Side-chain recognition between a minibinder and an ester cyclase

The surface that the binder covered on this ester cyclase from Actinomycetes ran from a set of strands, where hydrophobic and charged side chains lay together, across loops to a helix near the C-terminus. The binder had 63 residues and met this surface with two helices and their connecting loop. All structures and binding outcomes here were computed predictions, and none was measured by experiment.

Target sequence: MSTPEQNKAVLERYYEECLNKGNLDVIYEGATEDHISHGTAANGKEGVEHLKEWVRLQRASFPDLHVTVDDWILEGNKVVSRFTARGTHTGDDYAGLIPAQGRKLEIPGIVIDEFDDAGKIVESWFSMDSYDLATQLGAFDAPPA

Starting binder: MKSYYTKKEKIVIFLMEQDIKDIKDLGIKFLKDMGNPKARDWFEKELDRFTQKYKDYLKSINQ

Co-folded model of the target and the binder:
Amino acid sequence: MSTPEQNKAVLERYYEECLNKGNLDVIYEGATEDHISHGTAANGKEGVEHLKEWVRLQRASFPDLHVTVDDWILEGNKVVSRFTARGTHTGDDYAGLIPAQGRKLEIPGIVIDEFDDAGKIVESWFSMDSYDLATQLGAFDAPPA
Amino acid sequence: MKSYYTKKEKIVIFLMEQDIKDIKDLGIKFLKDMGNPKARDWFEKELDRFTQKYKDYLKSINQ
């Protein structure tokens, strides 16, 4: 049975190796094949493959993506992360809609990750200010005169 | 809600409603599974912030 500290360590490796370094296959070490994601950023889809694809797309838009966890809450088989994601929008159009303009991103978010007894993430709830994200990337700017 | 919103207004409404839904789903998880008062404070602040932004935006485009 995994401890809360062991569960946190799984997430620390995911943030550092998967999100921050782009070692996407690390996700298979941390999450179950049938992982369930909640939240618009993850499209609320089943399966670790959708989570991996989501990470790939974020890094494709922000090649310098860097996520820091500002605070942790460990409680039973759950870990809550309050994070800040930073990057520069120099890669792909974000969500196929927002053109890259070299804008800097700084956006906080909250995730709850639920673990099984083997220390694998089975279900996650994700929240982020996606309106603020789109605003920071220039999605709603008026055209210059 | 009127059905004559511009494309930009529809996108903003969509994002704000999804942000509210996501924080609510996360908050339901807290209320069912966790009793941590620090985490509850995070949820309540974010829910209030998203809800107020949504109300302010709707007011601004329906005046």
């Amino acid at each position: 049975m995994s401890t809360p500290e062991q569960n946190k360590a799984v997430l620390e490796r995911y943030y550092e190796e998967c999100l921050n370094k782009g070692n996407l296959d690390v996700i298979y070490e941390g999450a179950t094949e049938d992982h369930i994601s909640h939240g618009t950023a993850a499209n609320g889809k089943e399966g670790v493959e959708h989570l991996k694809e989501w990470v790939r797309l974020q890094r494709a838009s922000f090649p310098d993506l860097h996520v820091t966890v500002d605070d942790w809450i460990l409680e039973g088989n759950k870990v809550v992360s309050r994070f800040t994601a930073r990057g520069t929008h120099t890669g792909d159009d974000y969500a196929g809609l927002i053109p890259a303009q070299g804008r800097k991103l700084e956006i906080p978010g909250i995730v709850i990750d639920e673990f099984d007894d083997a220390g694998k993430i089975v279900e996650s709830w994700f929240s982020m200010d996606s309106y603020d994200l789109a605003t920071q990337l220039g999605a709603f700017d008026a055209p210059p005169a | 809600m009127k059905s004559y919103y511009t494309k930009k207004e529809k996108i903003v409404i969509f994002l704000m409603e999804q942000d509210i839904k996501d924080i609510k789903d996360l908050g339901i998880k807290f209320l069912k599974d966790m009793g941590n008062p620090k985490a509850r404070d995070w949820f309540e602040k974010e829910l209030d912030r998203f809800t107020q932004k949504y109300k302010d935006y709707l007011k601004s485009i329906n005046q």

Substitutions were all in the binder. Each variant was made from, and compared with, the best design so far, called the template.

1. K8->F/I23->S was predicted to weaken binding greatly. In the template's first helix, K8 lay against target F140 and I23 against target S127. The variant had no reliable pose, so neither the added ring nor the smaller polar serine could be singled out.

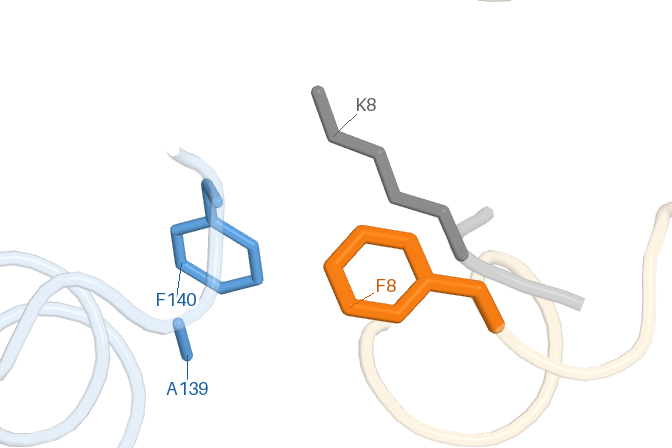
K8->F near target A139 and F140, with the old side chain in gray, the new in orange and target residues in blue. Only one of the repeated predictions is pictured each time, with dashes for its possible hydrogen bonds; the text goes by what most predictions agree on, which may be fewer bonds.

2. M34->Y/R49->Y was predicted to bind far worse. Loop residue M34 had rested on target E75, K78 and V80, and R49 in the second helix had paired with target D129. Tyrosine could not supply that charge, a possible reason why no convincing complex emerged.

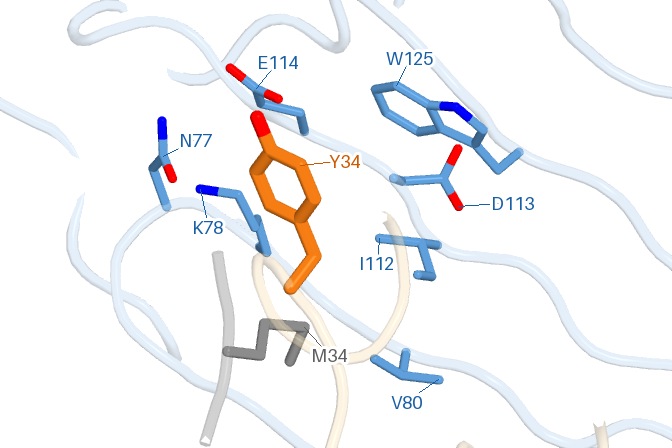
M34->Y, overlaid on the template's pose, near target K78, V80, I112 and E114.

3. With D22->E/W42->Y/K53->L, predicted binding weakened sharply, and the pose was uncertain. Binder D22 had hydrogen-bonded to target T40, W42 had covered target D71, I73, V80 and R82, and K53 had paired with target D129. A longer acid, smaller ring or missing charge could each have been costly.

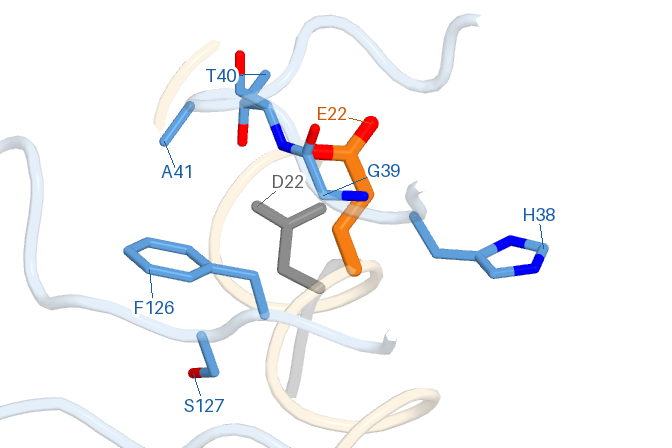
D22->E, overlaid on the template's pose, near target G39, T40 and S127.

4. K8->E/Q18->I/K38->Q was predicted to bind much worse. Binder position 8 still touched target F140, and position 18 still only grazed target T40. Neutral Q38 gave up lysine's salt bridge to target D71 and its packing on I73, while binder I23 left target S127. These losses plausibly explained the decline.

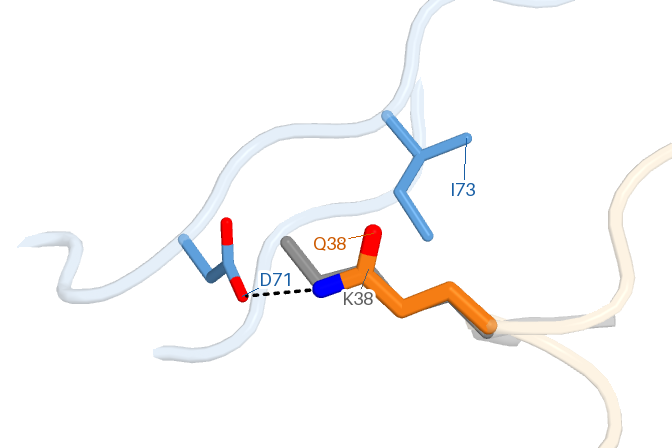
K38->Q beside target D71 and I73.

5. L15->N/D33->M was predicted to weaken binding severely, leaving no dependable pose. Binder L15 had lain against target Y131 and F140, rings better suited to a hydrocarbon than an amide. Methionine also could not replace the salt bridge from binder D33 to target K78.

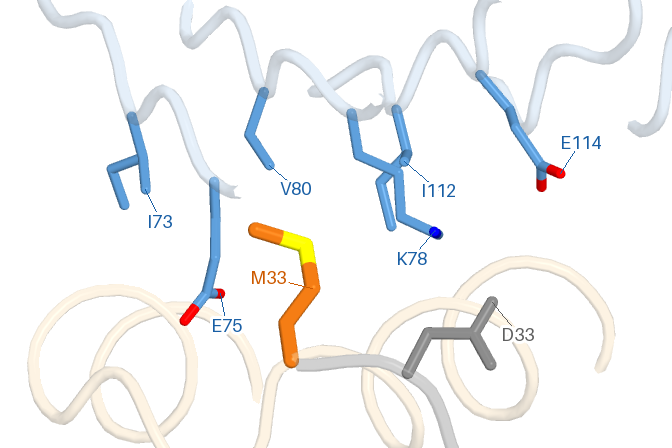
D33->M, overlaid on the template's pose, near target E75, K78 and E114.

6. For M16->I/D19->N/W42->Q, the prediction was far worse binding. Binder M16 had touched target Y131, and D19 had hydrogen-bonded to target S130 and the Y131 backbone. Glutamine lacked the broad ring that W42 laid across the strands, but without a trustworthy pose the cause remained open.

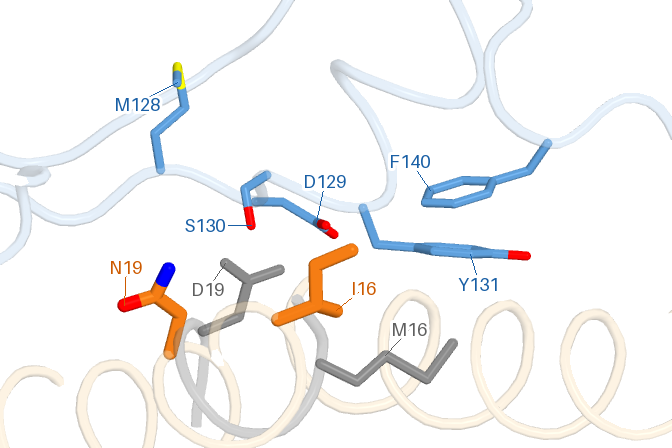
D19->N and M16->I near target D129, S130, Y131 and F140.

7. K8->R/D19->E was predicted to bind far worse, and could not be placed with confidence. Both charges were conserved, with binder position 8 having touched target F140. The longer glutamate may have disturbed the hydrogen bonds of binder D19 while keeping an acid near target D129.

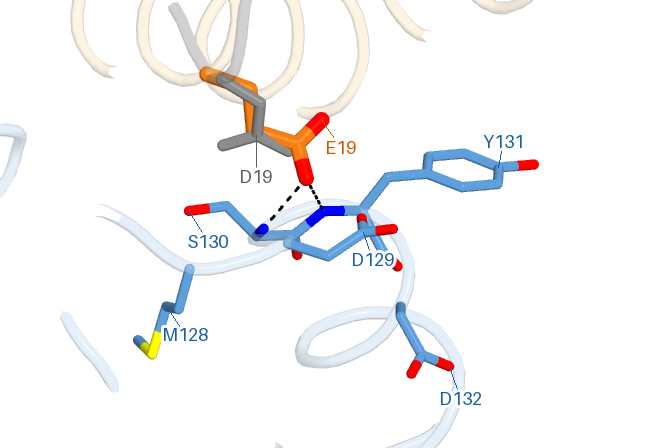
D19->E near target D129, S130 and Y131.

8. F30->L/K38->N/A39->V was predicted to weaken binding. Binder L30 turned a glancing contact with target I112 into packing, V39 settled against target I73 and V80, and the backbone of binder G35 hydrogen-bonded to target E75. N38, however, lost the salt bridge to target D71 and most contact with I73, which may have outweighed those gains.

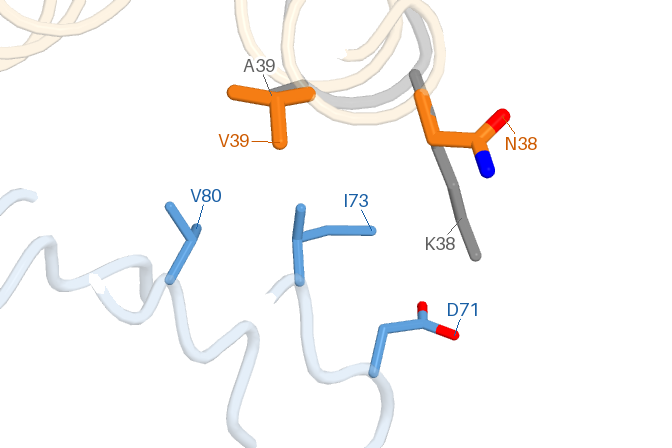
K38->N and A39->V beside target D71, I73 and V80.

9. M16->L/D19->N/F30->W was predicted to strengthen binding, and became the template. Binder L16 kept the contact with target Y131. N19 replaced a like-charge encounter with target D129 by a hydrogen bond, retaining another to the S130 backbone. W30 reached across target V80 and I112, where phenylalanine had only brushed I112. Relieved repulsion and fuller hydrophobic cover probably helped, although D19->N had also been part of the much weaker variant 6.

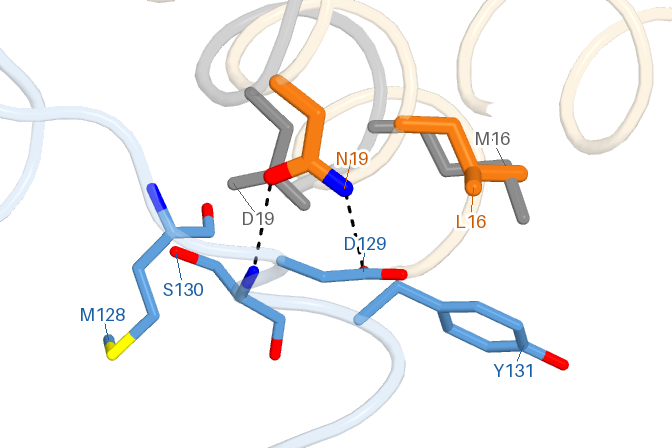
D19->N and M16->L near target D129, S130 and Y131.

10. K8->E/L31->R/M34->G was predicted to bind better, and all three substitutions were carried forward. Binder E8 still touched target F140, and position 31 made no steady contact before or after. G34 surrendered methionine's packing, but binder W30 gained target E75, and L26 gained target F126 and S127. Removing the loop side chain may have let the first helix settle closer.

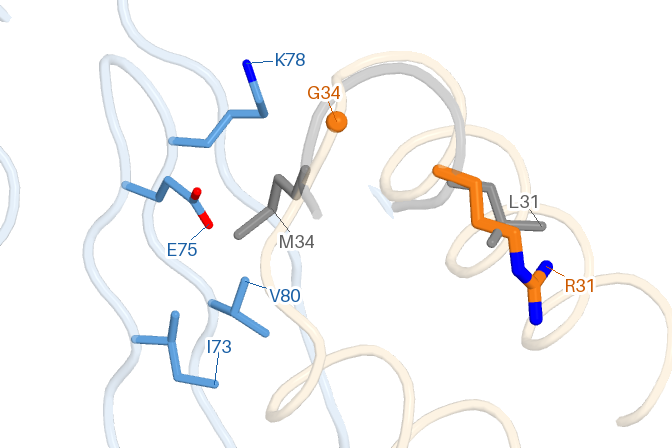
M34->G and L31->R with target I73, E75, K78 and V80.

11. L16->I/G34->L/A39->V was predicted to weaken binding greatly, and gave no credible pose. Isoleucine introduced branching near the backbone where binder L16 had met target Y131. Binder G34 and A39 had only skimmed target E75 and the I73/V80 pair, respectively, so larger side chains may have crowded the interface.

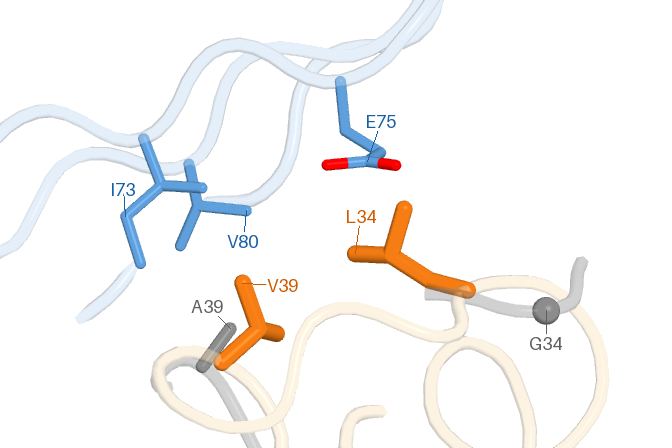
A39->V and G34->L near target I73, E75 and V80.

12. Predicted binding was far worse for N19->Q/A39->R/F43->D, with no settled pose. Glutamine lengthened the amide that had bonded to target D129 and S130. The other substitutions put charges by hydrophobic strand residues: binder A39 had bordered target I73 and V80, and F43 had covered V80, I110 and I112. Burying those charges would probably have been expensive.

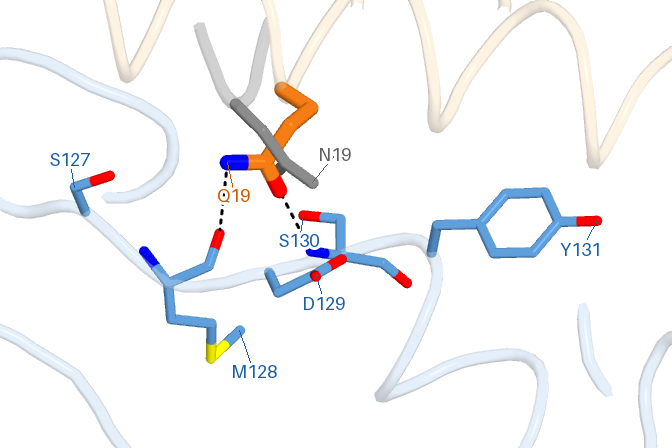
N19->Q near target D129, S130 and Y131.

13. V12->I/N36->D left predicted binding about the same, and the template was retained. Binder I12 touched target Y131 and F140 as valine had. In the loop, D36 kept a backbone hydrogen bond to target E75 but lost asparagine's side-chain bond and packing, as might be expected between two acids.

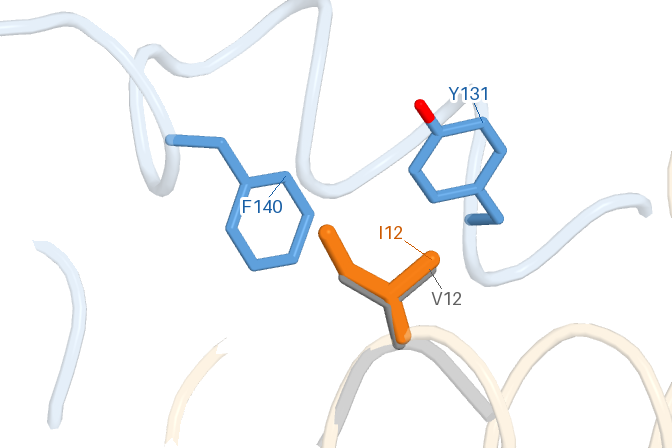
V12->I beside target Y131 and F140.

14. V12->I/N36->S was predicted to strengthen binding, and supplied the next template. Binder I12 again met target Y131 and F140, while S36 kept both hydrogen bonds to target E75. Only position 36 differed from variant 13, so serine was favored over aspartate, presumably as a neutral donor to the carboxylate. Isoleucine's own contribution was not isolated.

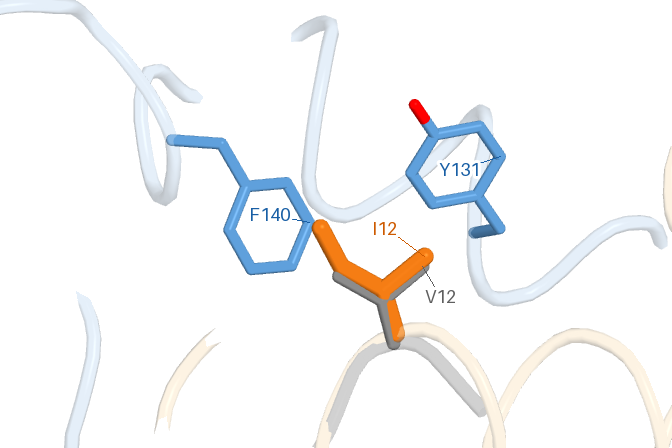
V12->I with target Y131 and F140.

15. L16->V/D25->S/W42->D was predicted to bind much worse, and its placement was unreliable. Binder L16 had rested on target Y131, whereas D25 had scarcely reached target W125. The likeliest cost was exchanging W42, spread over target I73, V80, I110 and their neighbors, for a small acid near target D71.

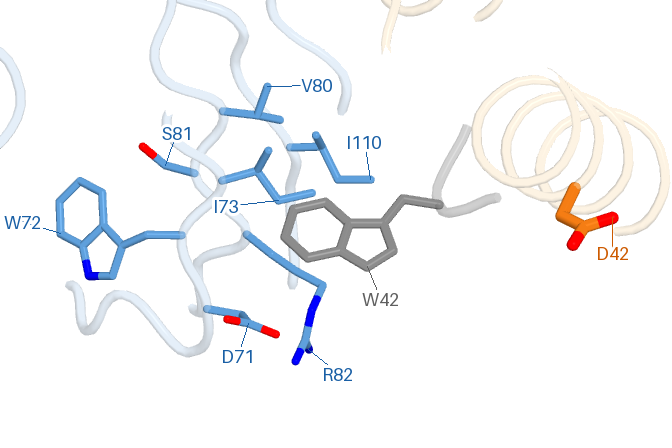
W42->D, overlaid on the template's pose, near target D71, I73, V80, R82 and I110.

16. A large weakening of binding was predicted for D33->S/R49->K/Q52->K, which yielded no firm pose. Serine removed the charge that paired binder D33 with target K78. K49 stayed positive but lacked the reach of the arginine that had bridged to target D129. Binder Q52 had made no lasting contact.

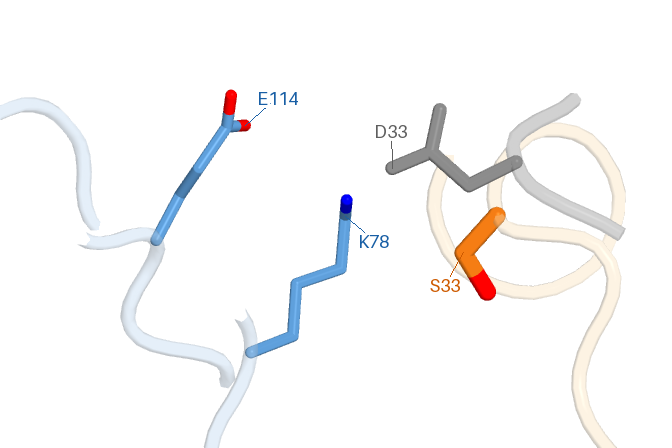
D33->S near target K78 and E114.

17. I12->T/W30->Y was predicted to weaken binding sharply. Polar T12 kept target Y131 but lost F140, as did binder I11 and L15 lose their hold on that ring. Y30 hydrogen-bonded to target E75 and still covered V80 and I112, but no longer packed on I73 or K78, and binder S36 lost its side-chain bond to E75. Reduced packing at both sites probably outweighed the new bond.

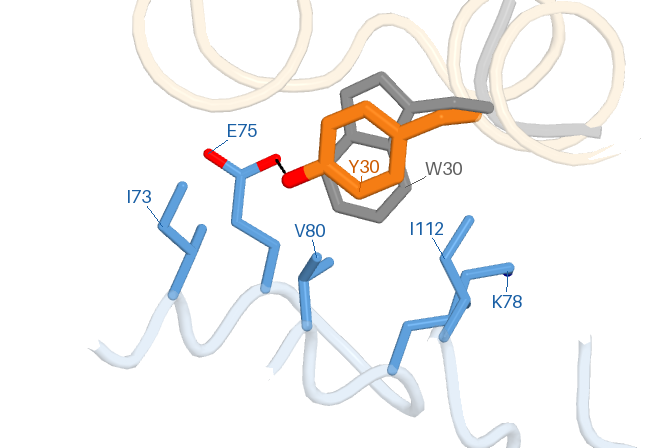
W30->Y among target I73, E75, K78, V80 and I112.

Variant 14 was the best design overall, with a confidently modelled interface and far better predicted binding than the start. It carried K8->E/V12->I/M16->L/D19->N/F30->W/L31->R/M34->G/N36->S.

Final binder: MKSYYTKEEKIIIFLLEQNIKDIKDLGIKWRKDGGSPKARDWFEKELDRFTQKYKDYLKSINQ

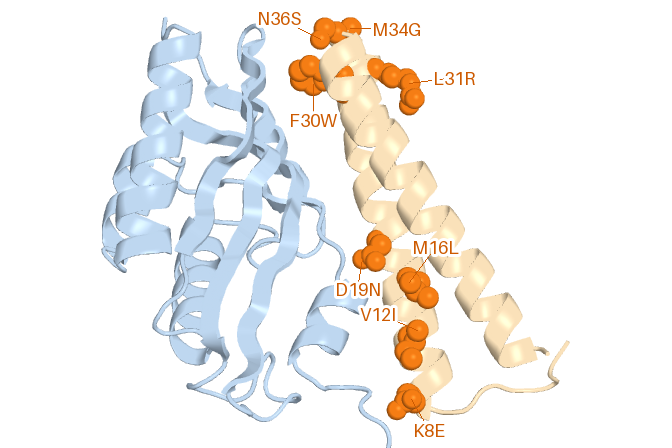
The final complex, with the target pale blue, the binder pale orange and side chains differing from the start as orange spheres.

The predictions favored two hydrophobic anchors, though grouped substitutions left most individual roles inferred. Aliphatic side chains at binder positions 11, 12, 15 and 16 covered the target's Y131/F140 patch. Binder L26, W30, W42 and F43 covered the strand surface around target I73, V80, I110 and I112.

Around these anchors, the favored polar groups complemented the target's charges: binder N19, R49 and K53 at target D129, K29 at E114, D33 at K78, and a neutral donor, S36, at E75. The best design also had glycine at binder position 34, alanine at 39 and lysine at 38. The predictions argued against polar or charged replacements in the anchors, smaller side chains in place of either tryptophan, longer ones at position 19, and the removal of salt bridges.